Q: The target is a YybH family protein from Endozoicomonas, possibly one domain of it. Target sequence: MMLINEIFPAVESASRAWRMAFNSGDLIGFSAFYEKNAVLHISPFGSYSGVDEIKAFWQSLIDQDLKVLEYFGIQMTRVAGDQIILRGSWTMNKASGLIHKELWALQDNGYVLMREAELEAVV
The binder is a 67-residue minibinder with a short strand and two long helices. Starting binder sequence: MEIIYNFDDDTKEELIEKIKRYKKAFIRMAKRYLKKAKEDPSSLEKLEIAKDNYIFDLKEIIKKLNE

A model of the two together, with the target as the first chain:
């Protein structure tokens, strides 16, 4: 069982690994970051359900030459005992936005996976 | 309970570089939100949130640099 303070570093590491994978352009392993039925809401683009749709959305941004993703102002709040909401700001070369919510959930195997994200973009 | 992630693992050189990068990133965000606000004034509320996030990081980094 992960201690309360260990879940925060685990989420930080997973979120950072997600950003590194995006920035490398290598989305082959992207499904490993997500729960099977994860949902991405990102205005103004829409909603994407399941890993295949989410991966396709992020691939489409890479195909449009969006890159150099950074987060800042990261704040994490523990909810429901085994879940973390990460919020903050993000920026890329051609867009920026807010992270209203990245909901990460602790799994029985000890990994954390993204269950839901609510993001916003401005170009 | 809320735990705020901080910059404990960064060297002072890394913190200084982050200040420079975050400033540039915030300025780009602000320009985009201000441009959007011409057609959608609610973008100013989003800019305020972005500013709060930037200021939060800046305060934490300055605190670490002074330790």
């Amino acid at each position: 069982m992960m201690l309360i303070n260990e879940i925060f570093p685990a989420v930080e590491s997973a979120s950072r690994a997600w950003r590194m994978a995006f920035n490398s352009g290598d989305l082959i392993g992207f499904s490993a970051f997500y729960e099977k039925n994860a949902v991405l809401h990102i205005s103004p683009f829409g909603s994407y359900s399941g890993v295949d749709e989410i991966k396709a959305f992020w691939q489409s941004l890479i195909d449009q030459d969006l890159k150099v993703l950074e987060y800042f102002g990261i704040q994490m709040t523990r909810v429901a005992g085994d879940q973390i909401i990460l919020r903050g700001s993000w920026t890329m070369n051609k867009a920026s936005g807010l992270i209203h919510k990245e909901l990460w959930a602790l799994q029985d195997n000890g990994y954390v996976l993204m269950r839901e994200a609510e993001l916003e973009a401005v170009v | 309970m809320e735990i705020i992630y901080n910059f404990d693992d960064d060297t002072k050189e890394e913190l200084i570089e982050k200040i420079k990068r975050y400033k540039k990133a915030f300025i780009r965000m602000a320009k985009r939100y201000l441009k959007k606000a011409k057609e959608d004034p609610s973008s100013l509320e989003k800019l305020e949130i972005a500013k709060d996030n930037y200021i939060f990081d800046l305060k934490e980094i300055i605190k670490k640099l002074n330790e």
Where does it sit?

A: It covers one face of the target's sheet and reaches a neighboring helix. The binder's N-terminal strand pairs with the target's edge near Met76 and lies close to the target's Phe8 and Glu12. Binder helix 1 crosses the sheet: Arg21 forms a salt bridge with the target's Glu70, Tyr22 and Ala25 rest on Phe72, and Tyr33 hydrogen-bonds to Glu120. Binder helix 2 adds Lys46 and Ile49 near the target's Leu98, Asn53 by Gly88 and Ser89, and Phe56 and Asp57 by the loop around Gly73. All structures and all binding effects described here are outputs of a prediction model, not laboratory results.

Q: Take Arg21His/Ala50Leu, one change on each binder helix. How does it compare with the starting design, the first baseline?

A: This variant is predicted to bind much worse, so the baseline stays. Arg21 has a salt bridge with the target's Glu70; His21 keeps only a hydrogen bond there. Leu50 gains contact with the target's Phe72, where Ala50 only grazes Ser89 and Leu98. A likely factor is the weaker charge pairing with Glu70, since histidine is often neutral, but the two changes are not separated.

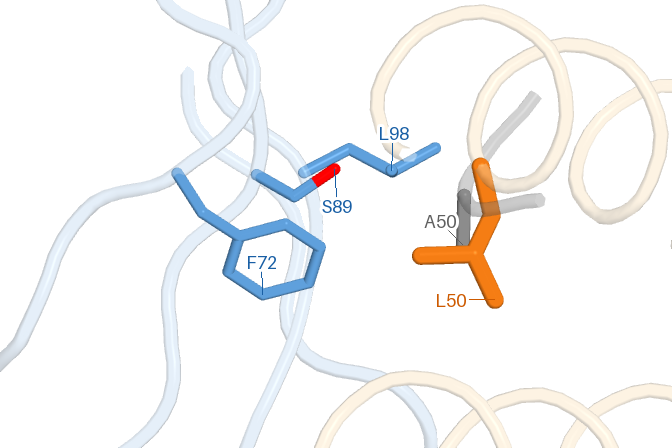
Close-up of Ala50Leu with the target's Phe72, Ser89 and Leu98; the old side chain is gray, the new one orange and the target blue. In every panel, a dashed line is a polar contact in that particular model; the text follows the consensus of the predictions, so the two can differ.

Q: What about Arg28Leu/Ile49Ala, which trims one side chain on each helix?

A: Predicted affinity is essentially unchanged, and the baseline is kept. Arg28 hydrogen-bonds to the target's Thr91, while Leu28 merely skims Thr91 and Met92. Ala49, though smaller than Ile49, still touches the target's Leu98. The Thr91 hydrogen bond therefore seems to carry little weight, unless the two changes offset each other.

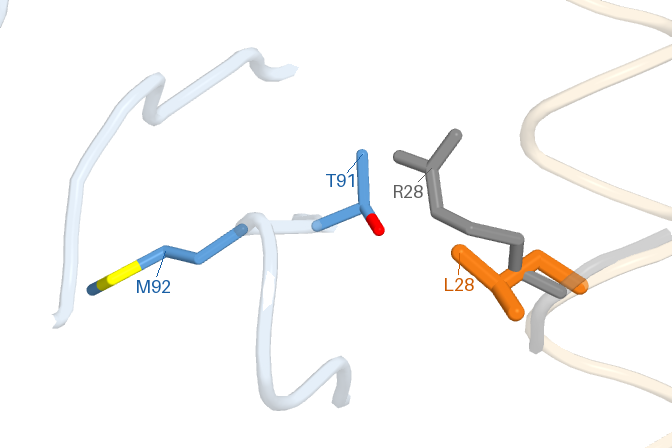
Close-up of Arg28Leu with the target's Thr91 and Met92.

Q: Ile4Val is a single change in the binder's N-terminal strand, and it removes just one carbon. Does that register?

A: Yes: it is predicted to bind better, and Ile4Val is carried into the new baseline. Residue 4 has no lasting contact with the target before or after, so its own contacts don't explain the gain. The differences lie elsewhere on the binder. Tyr22 gains a hydrogen bond to the target's Glu70, Arg28 gains one to Ser96, and Met29 reaches Val122 but leaves Ser89. Arg32 loses its hydrogen bonds to the backbone of Asn93 and Ala95.

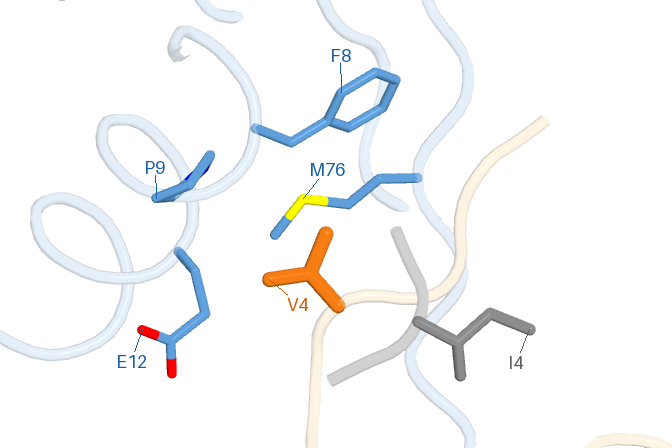
Close-up of Ile4Val, the old binder laid onto the new pose, with the target's Phe8, Pro9, Glu12 and Met76.

Q: Next is Tyr33Met/Lys46Phe, on two binder residues that both face the target's Glu120.

A: Predicted affinity decreases sharply, so neither change is kept. In the baseline, Tyr33 hydrogen-bonds to Glu120 and lies against Glu120 and Val122, while Lys46 forms a salt bridge with Glu120 and touches Leu98. The model cannot place either replacement with confidence. Neither methionine nor phenylalanine can offer Glu120 the polar partners it had, which probably contributes, though this pair doesn't show which loss matters more.

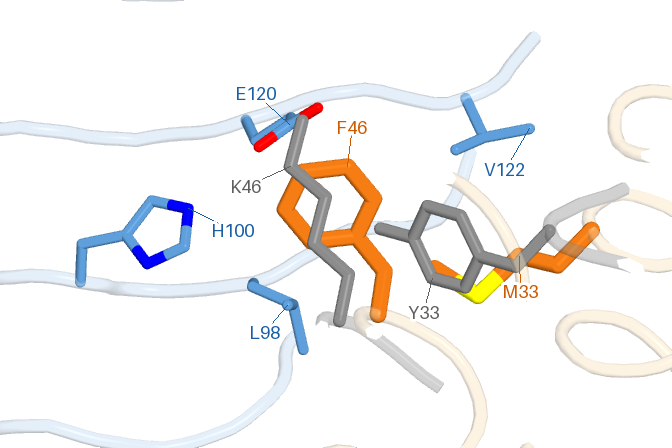
Close-up of Tyr33Met and Lys46Phe with the target's Leu98, His100, Glu120 and Val122.

Q: And Tyr22Glu/Ile49Leu? Tyr22 sits in the middle of helix 1, over the target's Phe72 and Glu70.

A: The variant is predicted to bind worse, and the baseline stands. Tyr22 touches both target residues and hydrogen-bonds to Glu70; Glu22 keeps only the contact with Phe72. Leu49 still meets Leu98, just as Ile49 does. A plausible reason is that a negative side chain is a poor neighbor for the negative Glu70. Tyr33 also loses its hydrogen bond to the target's Glu120, so the effect is not purely local.

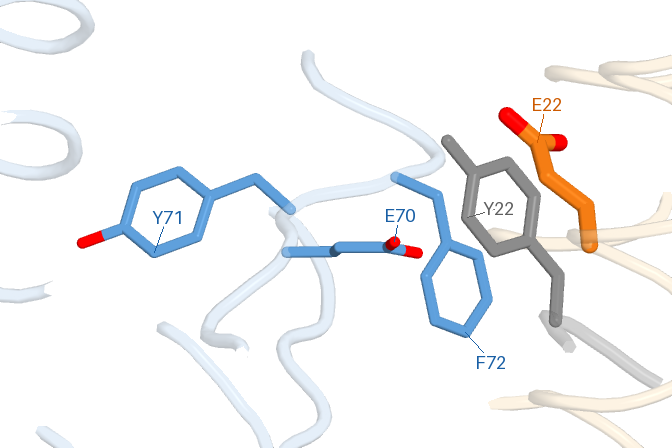
Close-up of Tyr22Glu with the target's Glu70, Tyr71 and Phe72.

Q: Phe56Gln/Asp57Ser changes two neighbors on helix 2, beside the target's Gly73 loop. What happens there?

A: It is predicted to bind better, and both changes join the baseline. Phe56 only brushes the target's Ile74. Gln56 lies against Gly73 and hydrogen-bonds to the backbone of Ile74 and to Gln75. Ser57 keeps Asp57's contact with Phe72 but gives up its hydrogen bond to the backbone of Gly73. In addition, the binder's Val4 now forms a backbone-backbone hydrogen bond with Ile74. A polar side chain at 56 may suit this polar edge better than an aromatic ring, but the two changes come as a pair.

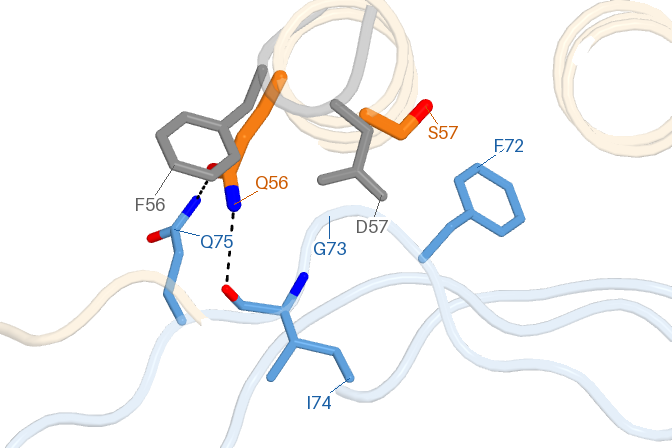
Close-up of Phe56Gln and Asp57Ser with the target's Phe72, Gly73, Ile74 and Gln75.

Q: Now Arg28Met/Ala50Ser: helix 1 loses a charge, and helix 2 gains a hydroxyl.

A: Predicted affinity barely moves, so the baseline remains as it is. Arg28 lies against the target's Ala95 and Val122; Met28 lies against Ser96 and Val122. Ser50 grazes Ser89 and Leu98 no more firmly than Ala50 does. The simplest inference is that position 28 does not need its charge, since a nonpolar side chain covers much the same ground.

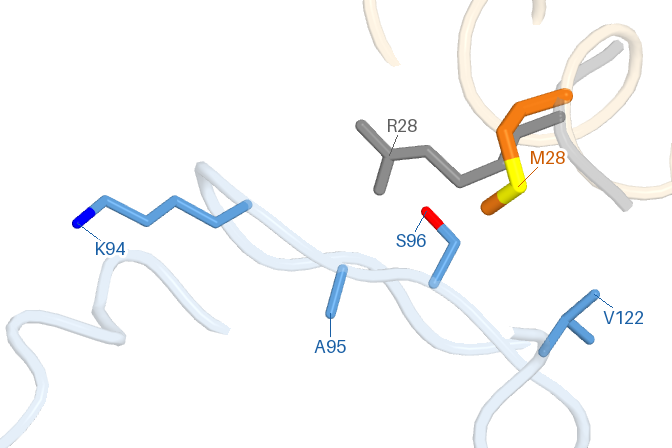
Close-up of Arg28Met with the target's Lys94, Ala95, Ser96 and Val122.

Q: What does Asn6Glu/Gln56Met do? Residue 6 is in the loop after the binder's strand, near target residues Glu12, Arg16 and Arg19.

A: Predicted affinity increases, and both changes enter the baseline. Asn6 only skims those three target residues. Glu6 forms a salt bridge with Arg19 and touches Ile74, although it also sits near the like-charged Glu12. Met56 gives up Gln56's hydrogen bonds but contacts both Gly73 and Gln75. Ser57 regains a hydrogen bond to the backbone of Gly73. The new opposite-charge pair with Arg19 is a reasonable source of the gain, but Met56 may share in it.

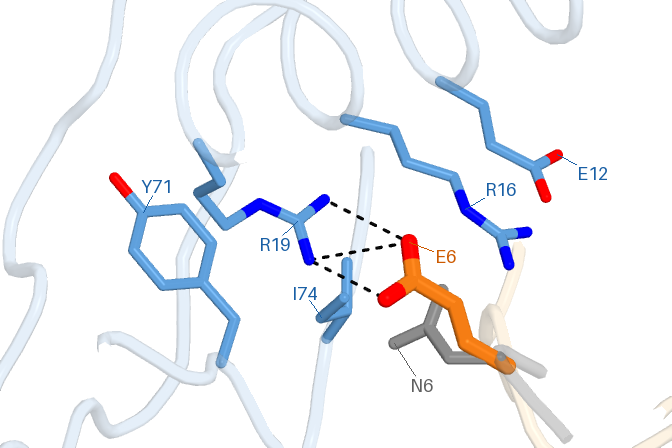
Close-up of Asn6Glu with the target's Glu12, Arg16, Arg19, Tyr71 and Ile74.

Q: Suppose two charged binder residues become nonpolar, as Glu6Ile/Arg21Met.

A: That variant is predicted to bind worse, and the baseline is unchanged. Ile6 loses the salt bridge with the target's Arg19 and the contact with Ile74, and only skims Glu12 and Arg16. Met21 touches Glu70 and Thr91 but cannot pair with Glu70's charge. The binder's Lys18 picks up a salt bridge with Glu70, evidently without making up the difference. Two charge pairs go at once, which probably hurts, though their shares are unknown.

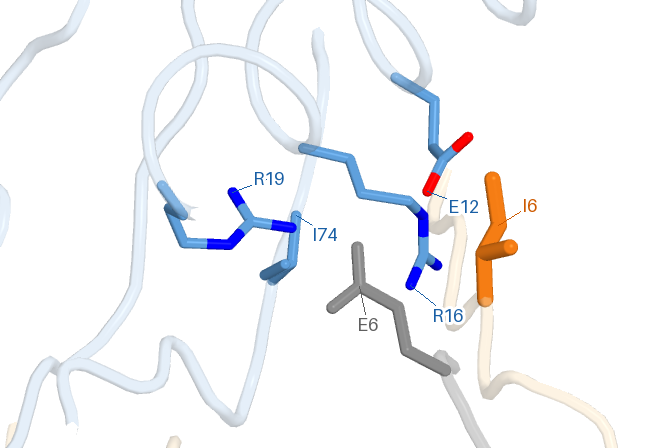
Close-up of Glu6Ile with the target's Glu12, Arg16, Arg19 and Ile74.

Q: Glu2Gln/Lys46Glu also alters charge, once in the strand and once in helix 2.

A: Here the prediction shows no real difference, and the baseline is retained. Gln2 still touches the target's Phe8 and keeps its backbone-backbone hydrogen bond with Met76, while Glu2's charge near Glu12 disappears. Glu46 still reaches Leu98 but swaps a salt bridge with Glu120 for a like-charge approach. The Lys46 salt bridge thus appears to count for little, unless removing Glu2's charge compensates.

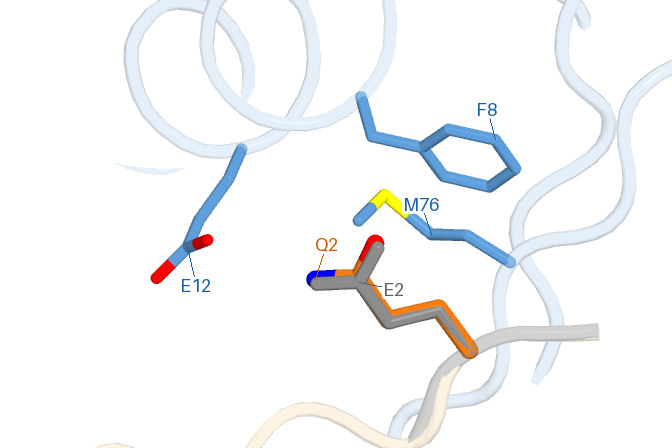
Close-up of Glu2Gln with the target's Phe8, Glu12 and Met76.

Q: How does Val4Ser/Glu6Tyr fare, with both changes at the N-terminal end of the binder?

A: Predicted affinity decreases, so Val4 and Glu6 stay. Val4 touches the target's Glu12, Ile74 and Met76. Ser4 keeps the backbone pairing and contact with Ile74 and gains a hydrogen bond to Glu12, but loses Met76. Tyr6 only skims Glu12 and Arg16, without the Arg19 salt bridge. Losing nonpolar surface at 4 and negative charge at 6 could each contribute.

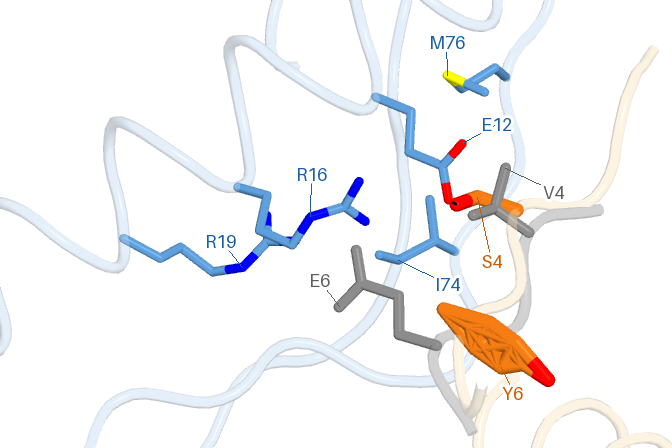
Close-up of Val4Ser and Glu6Tyr with the target's Glu12, Arg16, Arg19, Ile74 and Met76.

Q: Val4Ile/Met56Leu is much gentler, with every side chain nonpolar. Is it tolerated?

A: No, it is predicted to bind worse, and the baseline holds. The contacts at the two positions don't explain this: Ile4 touches the same target residues as Val4, and Leu56 the same ones as Met56. Further away, the binder's Arg28 loses Ala95 and Asn53 loses its contact with Gly73, while Tyr22 gains a hydrogen bond to Glu70. The result agrees with the earlier preference for valine over isoleucine at 4, but Leu56 could also be responsible.

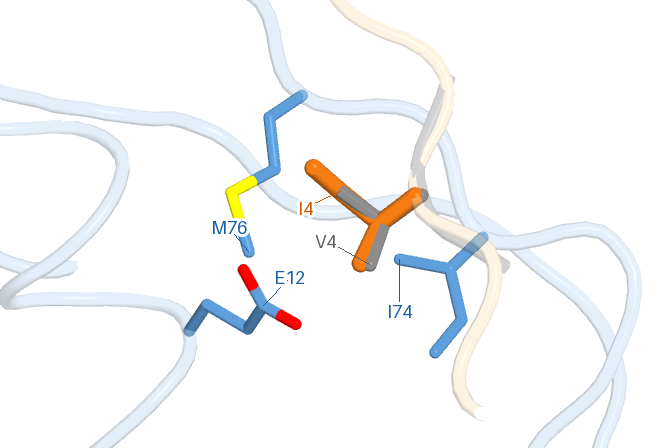
Close-up of Val4Ile with the target's Glu12, Ile74 and Met76.

Q: What if helix 1 gains a large side chain while helix 2 loses one, as in Ala25Tyr/Met56Gly?

A: The variant is predicted to bind much worse, and the baseline stays. Tyr25 actually makes more contacts than Ala25, adding Glu70 and Thr91 to Phe72, with a hydrogen bond to Glu70. Gly56 has no lasting contact. The whole binder shifts, however: Glu2 loses its backbone pairing with the target's Met76, and Val4 loses Glu12. The bulk at 25 may be pushing the binder out of place, but Gly56 is a second suspect.

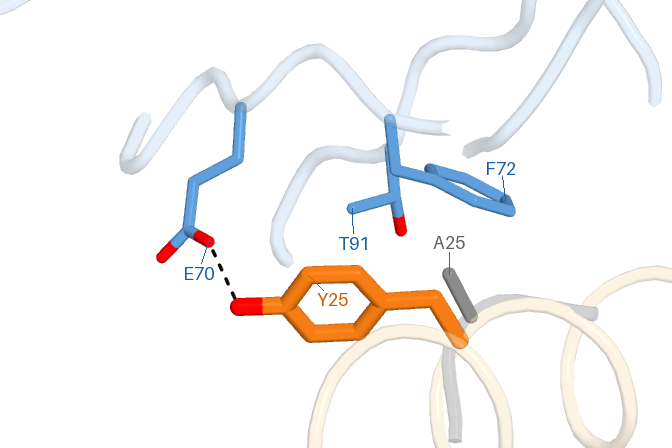
Close-up of Ala25Tyr, the old binder laid onto the new pose, with the target's Glu70, Phe72 and Thr91.

Q: Ala25Leu tests position 25 alone. What does it show?

A: Predicted affinity again decreases sharply, and Ala25 is kept. Leu25 touches the target's Glu70, Phe72 and Thr91, yet the binder shifts and the same strand contacts, Glu2 with Met76 and Val4 with Glu12, disappear. With no partner change to blame, the loss belongs to Leu25. The likely reason is size: local contact is gained at the cost of the overall fit.

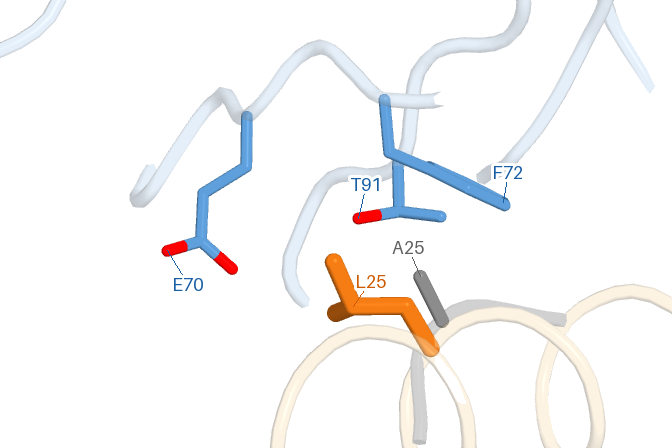
Close-up of Ala25Leu, the old binder laid onto the new pose, with the target's Glu70, Phe72 and Thr91.

Q: Lys18Trp/Tyr33His puts new aromatic rings at two points on helix 1.

A: It is predicted to bind much worse, so the baseline is unchanged. Lys18 only skims the target's Glu70, and Trp18 has no lasting contact. Tyr33 touches Leu98, Glu120 and Val122 and hydrogen-bonds to Glu120, whereas His33 keeps only Val122. The smaller ring's lost contacts are a likely cause, although Trp18 can't be cleared.

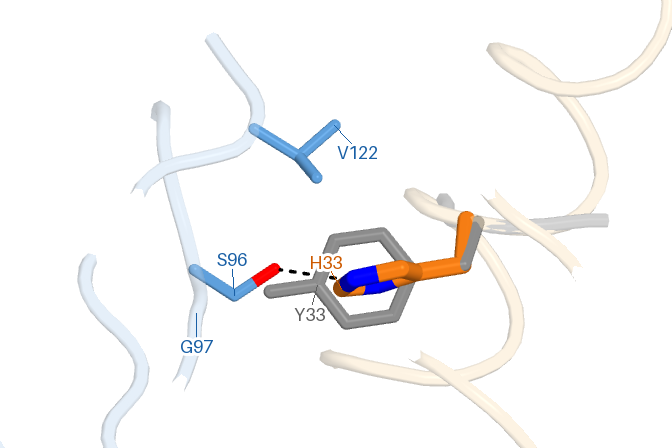
Close-up of Tyr33His, the old binder laid onto the new pose, with the target's Ser96, Gly97 and Val122.

Q: Can two polar binder residues become nonpolar, as Glu2Ile/Ser57Ala?

A: Apparently so: predicted affinity stays about level, which leaves the baseline in place. Ile2 touches the target's Phe8 and Met76 and preserves the backbone pairing with Met76. Ala57 still meets Phe72 but loses the hydrogen bond to the backbone of Gly73. Neither Glu2's charge nor Ser57's hydroxyl seems essential, barring a cancellation between them.

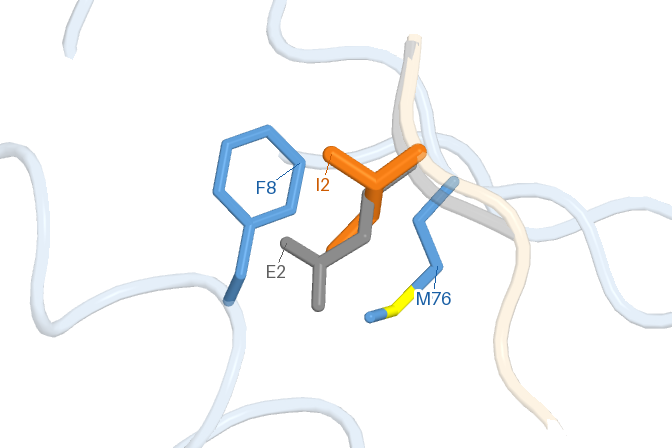
Close-up of Glu2Ile with the target's Phe8 and Met76.

Q: Ala25Val is a smaller step up in size at position 25. Does it fit?

A: Not well: it is predicted to bind worse, though not drastically so, and Ala25 remains. Val25 touches the target's Thr91 as well as Phe72. Meanwhile the binder's Tyr22 loses contact with Glu70, and Arg28 loses both its contact with Ala95 and its hydrogen bond to that residue's backbone. This is a single change, so the loss is its own, and limited room beside Phe72 is the probable reason.

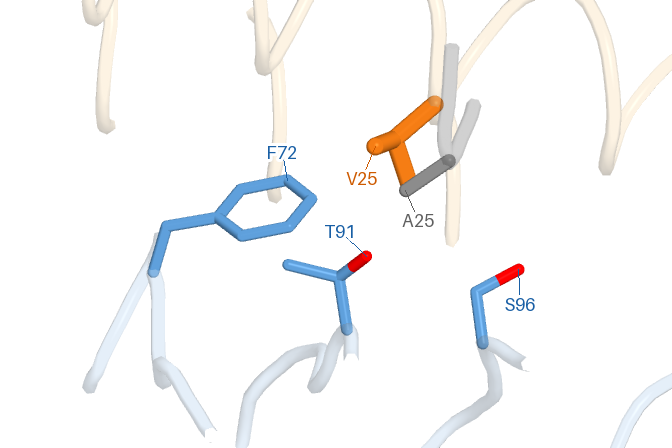
Close-up of Ala25Val with the target's Phe72, Thr91 and Ser96.

Q: Arg28His/Lys46Glu returns to two positions seen before.

A: The model finds it roughly equal to the baseline, which therefore stays. Arg28 touches the target's Ala95 and Val122 and hydrogen-bonds to Ser96 and to the backbone of Ala95. His28 keeps Val122 and hydrogen-bonds to its backbone instead. Glu46 again trades the salt bridge with Glu120 for like charges while holding on to Leu98. Both sites look tolerant, perhaps because other contacts hold this region.

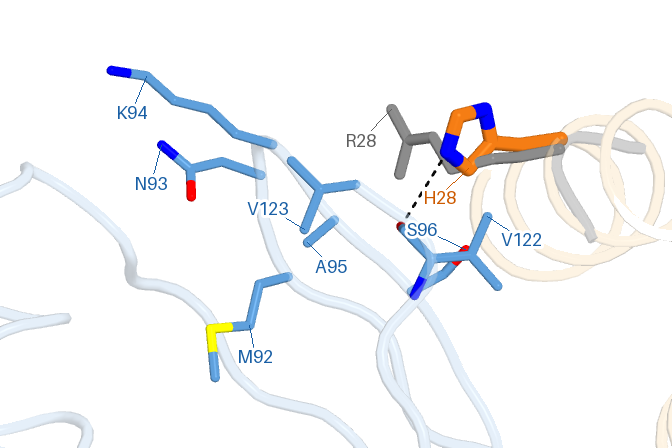
Close-up of Arg28His with the target's Met92, Asn93, Lys94, Ala95, Ser96, Val122 and Val123.

Q: And Val4Lys/Glu6Pro, back at the N-terminal end?

A: Predicted affinity decreases, and neither change is adopted. Lys4 merely grazes the target's Glu12, losing Ile74, Met76 and the backbone pairing. Pro6 only skims Arg16, so the salt bridge with Arg19 goes too. Nearby, Glu2 loses Phe8 and its own pairing with Met76. A long charged side chain is a poor substitute for compact, nonpolar valine, and proline has no charge to offer Arg19; both may contribute.

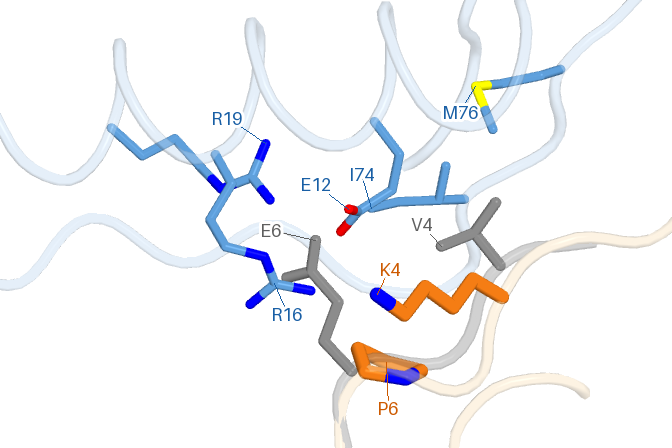
Close-up of Val4Lys and Glu6Pro with the target's Glu12, Arg16, Arg19, Ile74 and Met76.

Q: Which design comes out on top?

A: The best is the baseline carrying Ile4Val/Asn6Glu/Phe56Met/Asp57Ser, which is predicted to bind much better than the starting design. Final binder sequence: MEIVYEFDDDTKEELIEKIKRYKKAFIRMAKRYLKKAKEDPSSLEKLEIAKDNYIMSLKEIIKKLNE

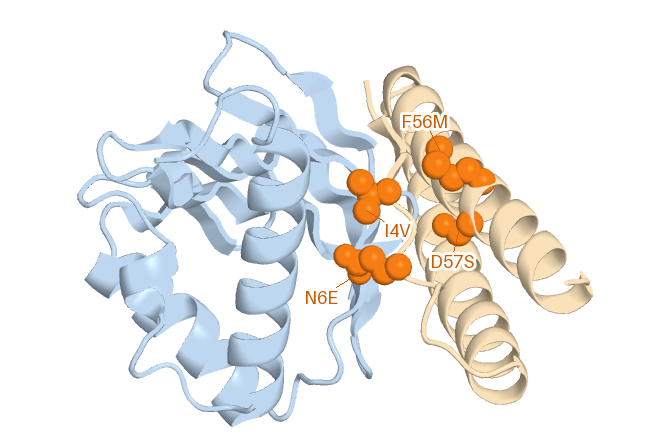
The whole final complex, with the target pale blue, the binder pale orange and the side chains that differ from the start shown as orange spheres.

Q: So what does this target want from a binder?

A: The predictions favor a snug strand, a close helix and a few well-placed polar partners. The clearest lesson is at position 25, over the target's Phe72: alanine is preferred, and valine and leucine each lose on their own, even while adding contacts. At position 4, beside Ile74 and Met76, valine is favored. It beats isoleucine when tested alone in the starting design, and serine, lysine and isoleucine all sit in weaker pairs later.

Other lessons are less certain because the changes came in pairs. Glutamate at 6 suits the target's Arg19, and isoleucine, tyrosine and proline there all appear in losing variants. Arginine at 21 and tyrosine at 22 look worth keeping near Glu70, as does tyrosine at 33, which meets Leu98, Glu120 and Val122. At 56, by Gly73 and Gln75, methionine is the best choice seen, while leucine and glycine occur in weaker variants.

Some positions leave freedom. Residue 28 accepts leucine, methionine or histidine, and residue 2 accepts glutamine or isoleucine, with little predicted effect. Glutamate is tolerated at 46 and alanine at 57. What the predictions advise against is bulk at 25, loss of the negative charge at 6, and trading Tyr33 for a side chain that cannot keep its contacts. More contacts at one residue do not guarantee stronger predicted binding if the rest of the binder has to move.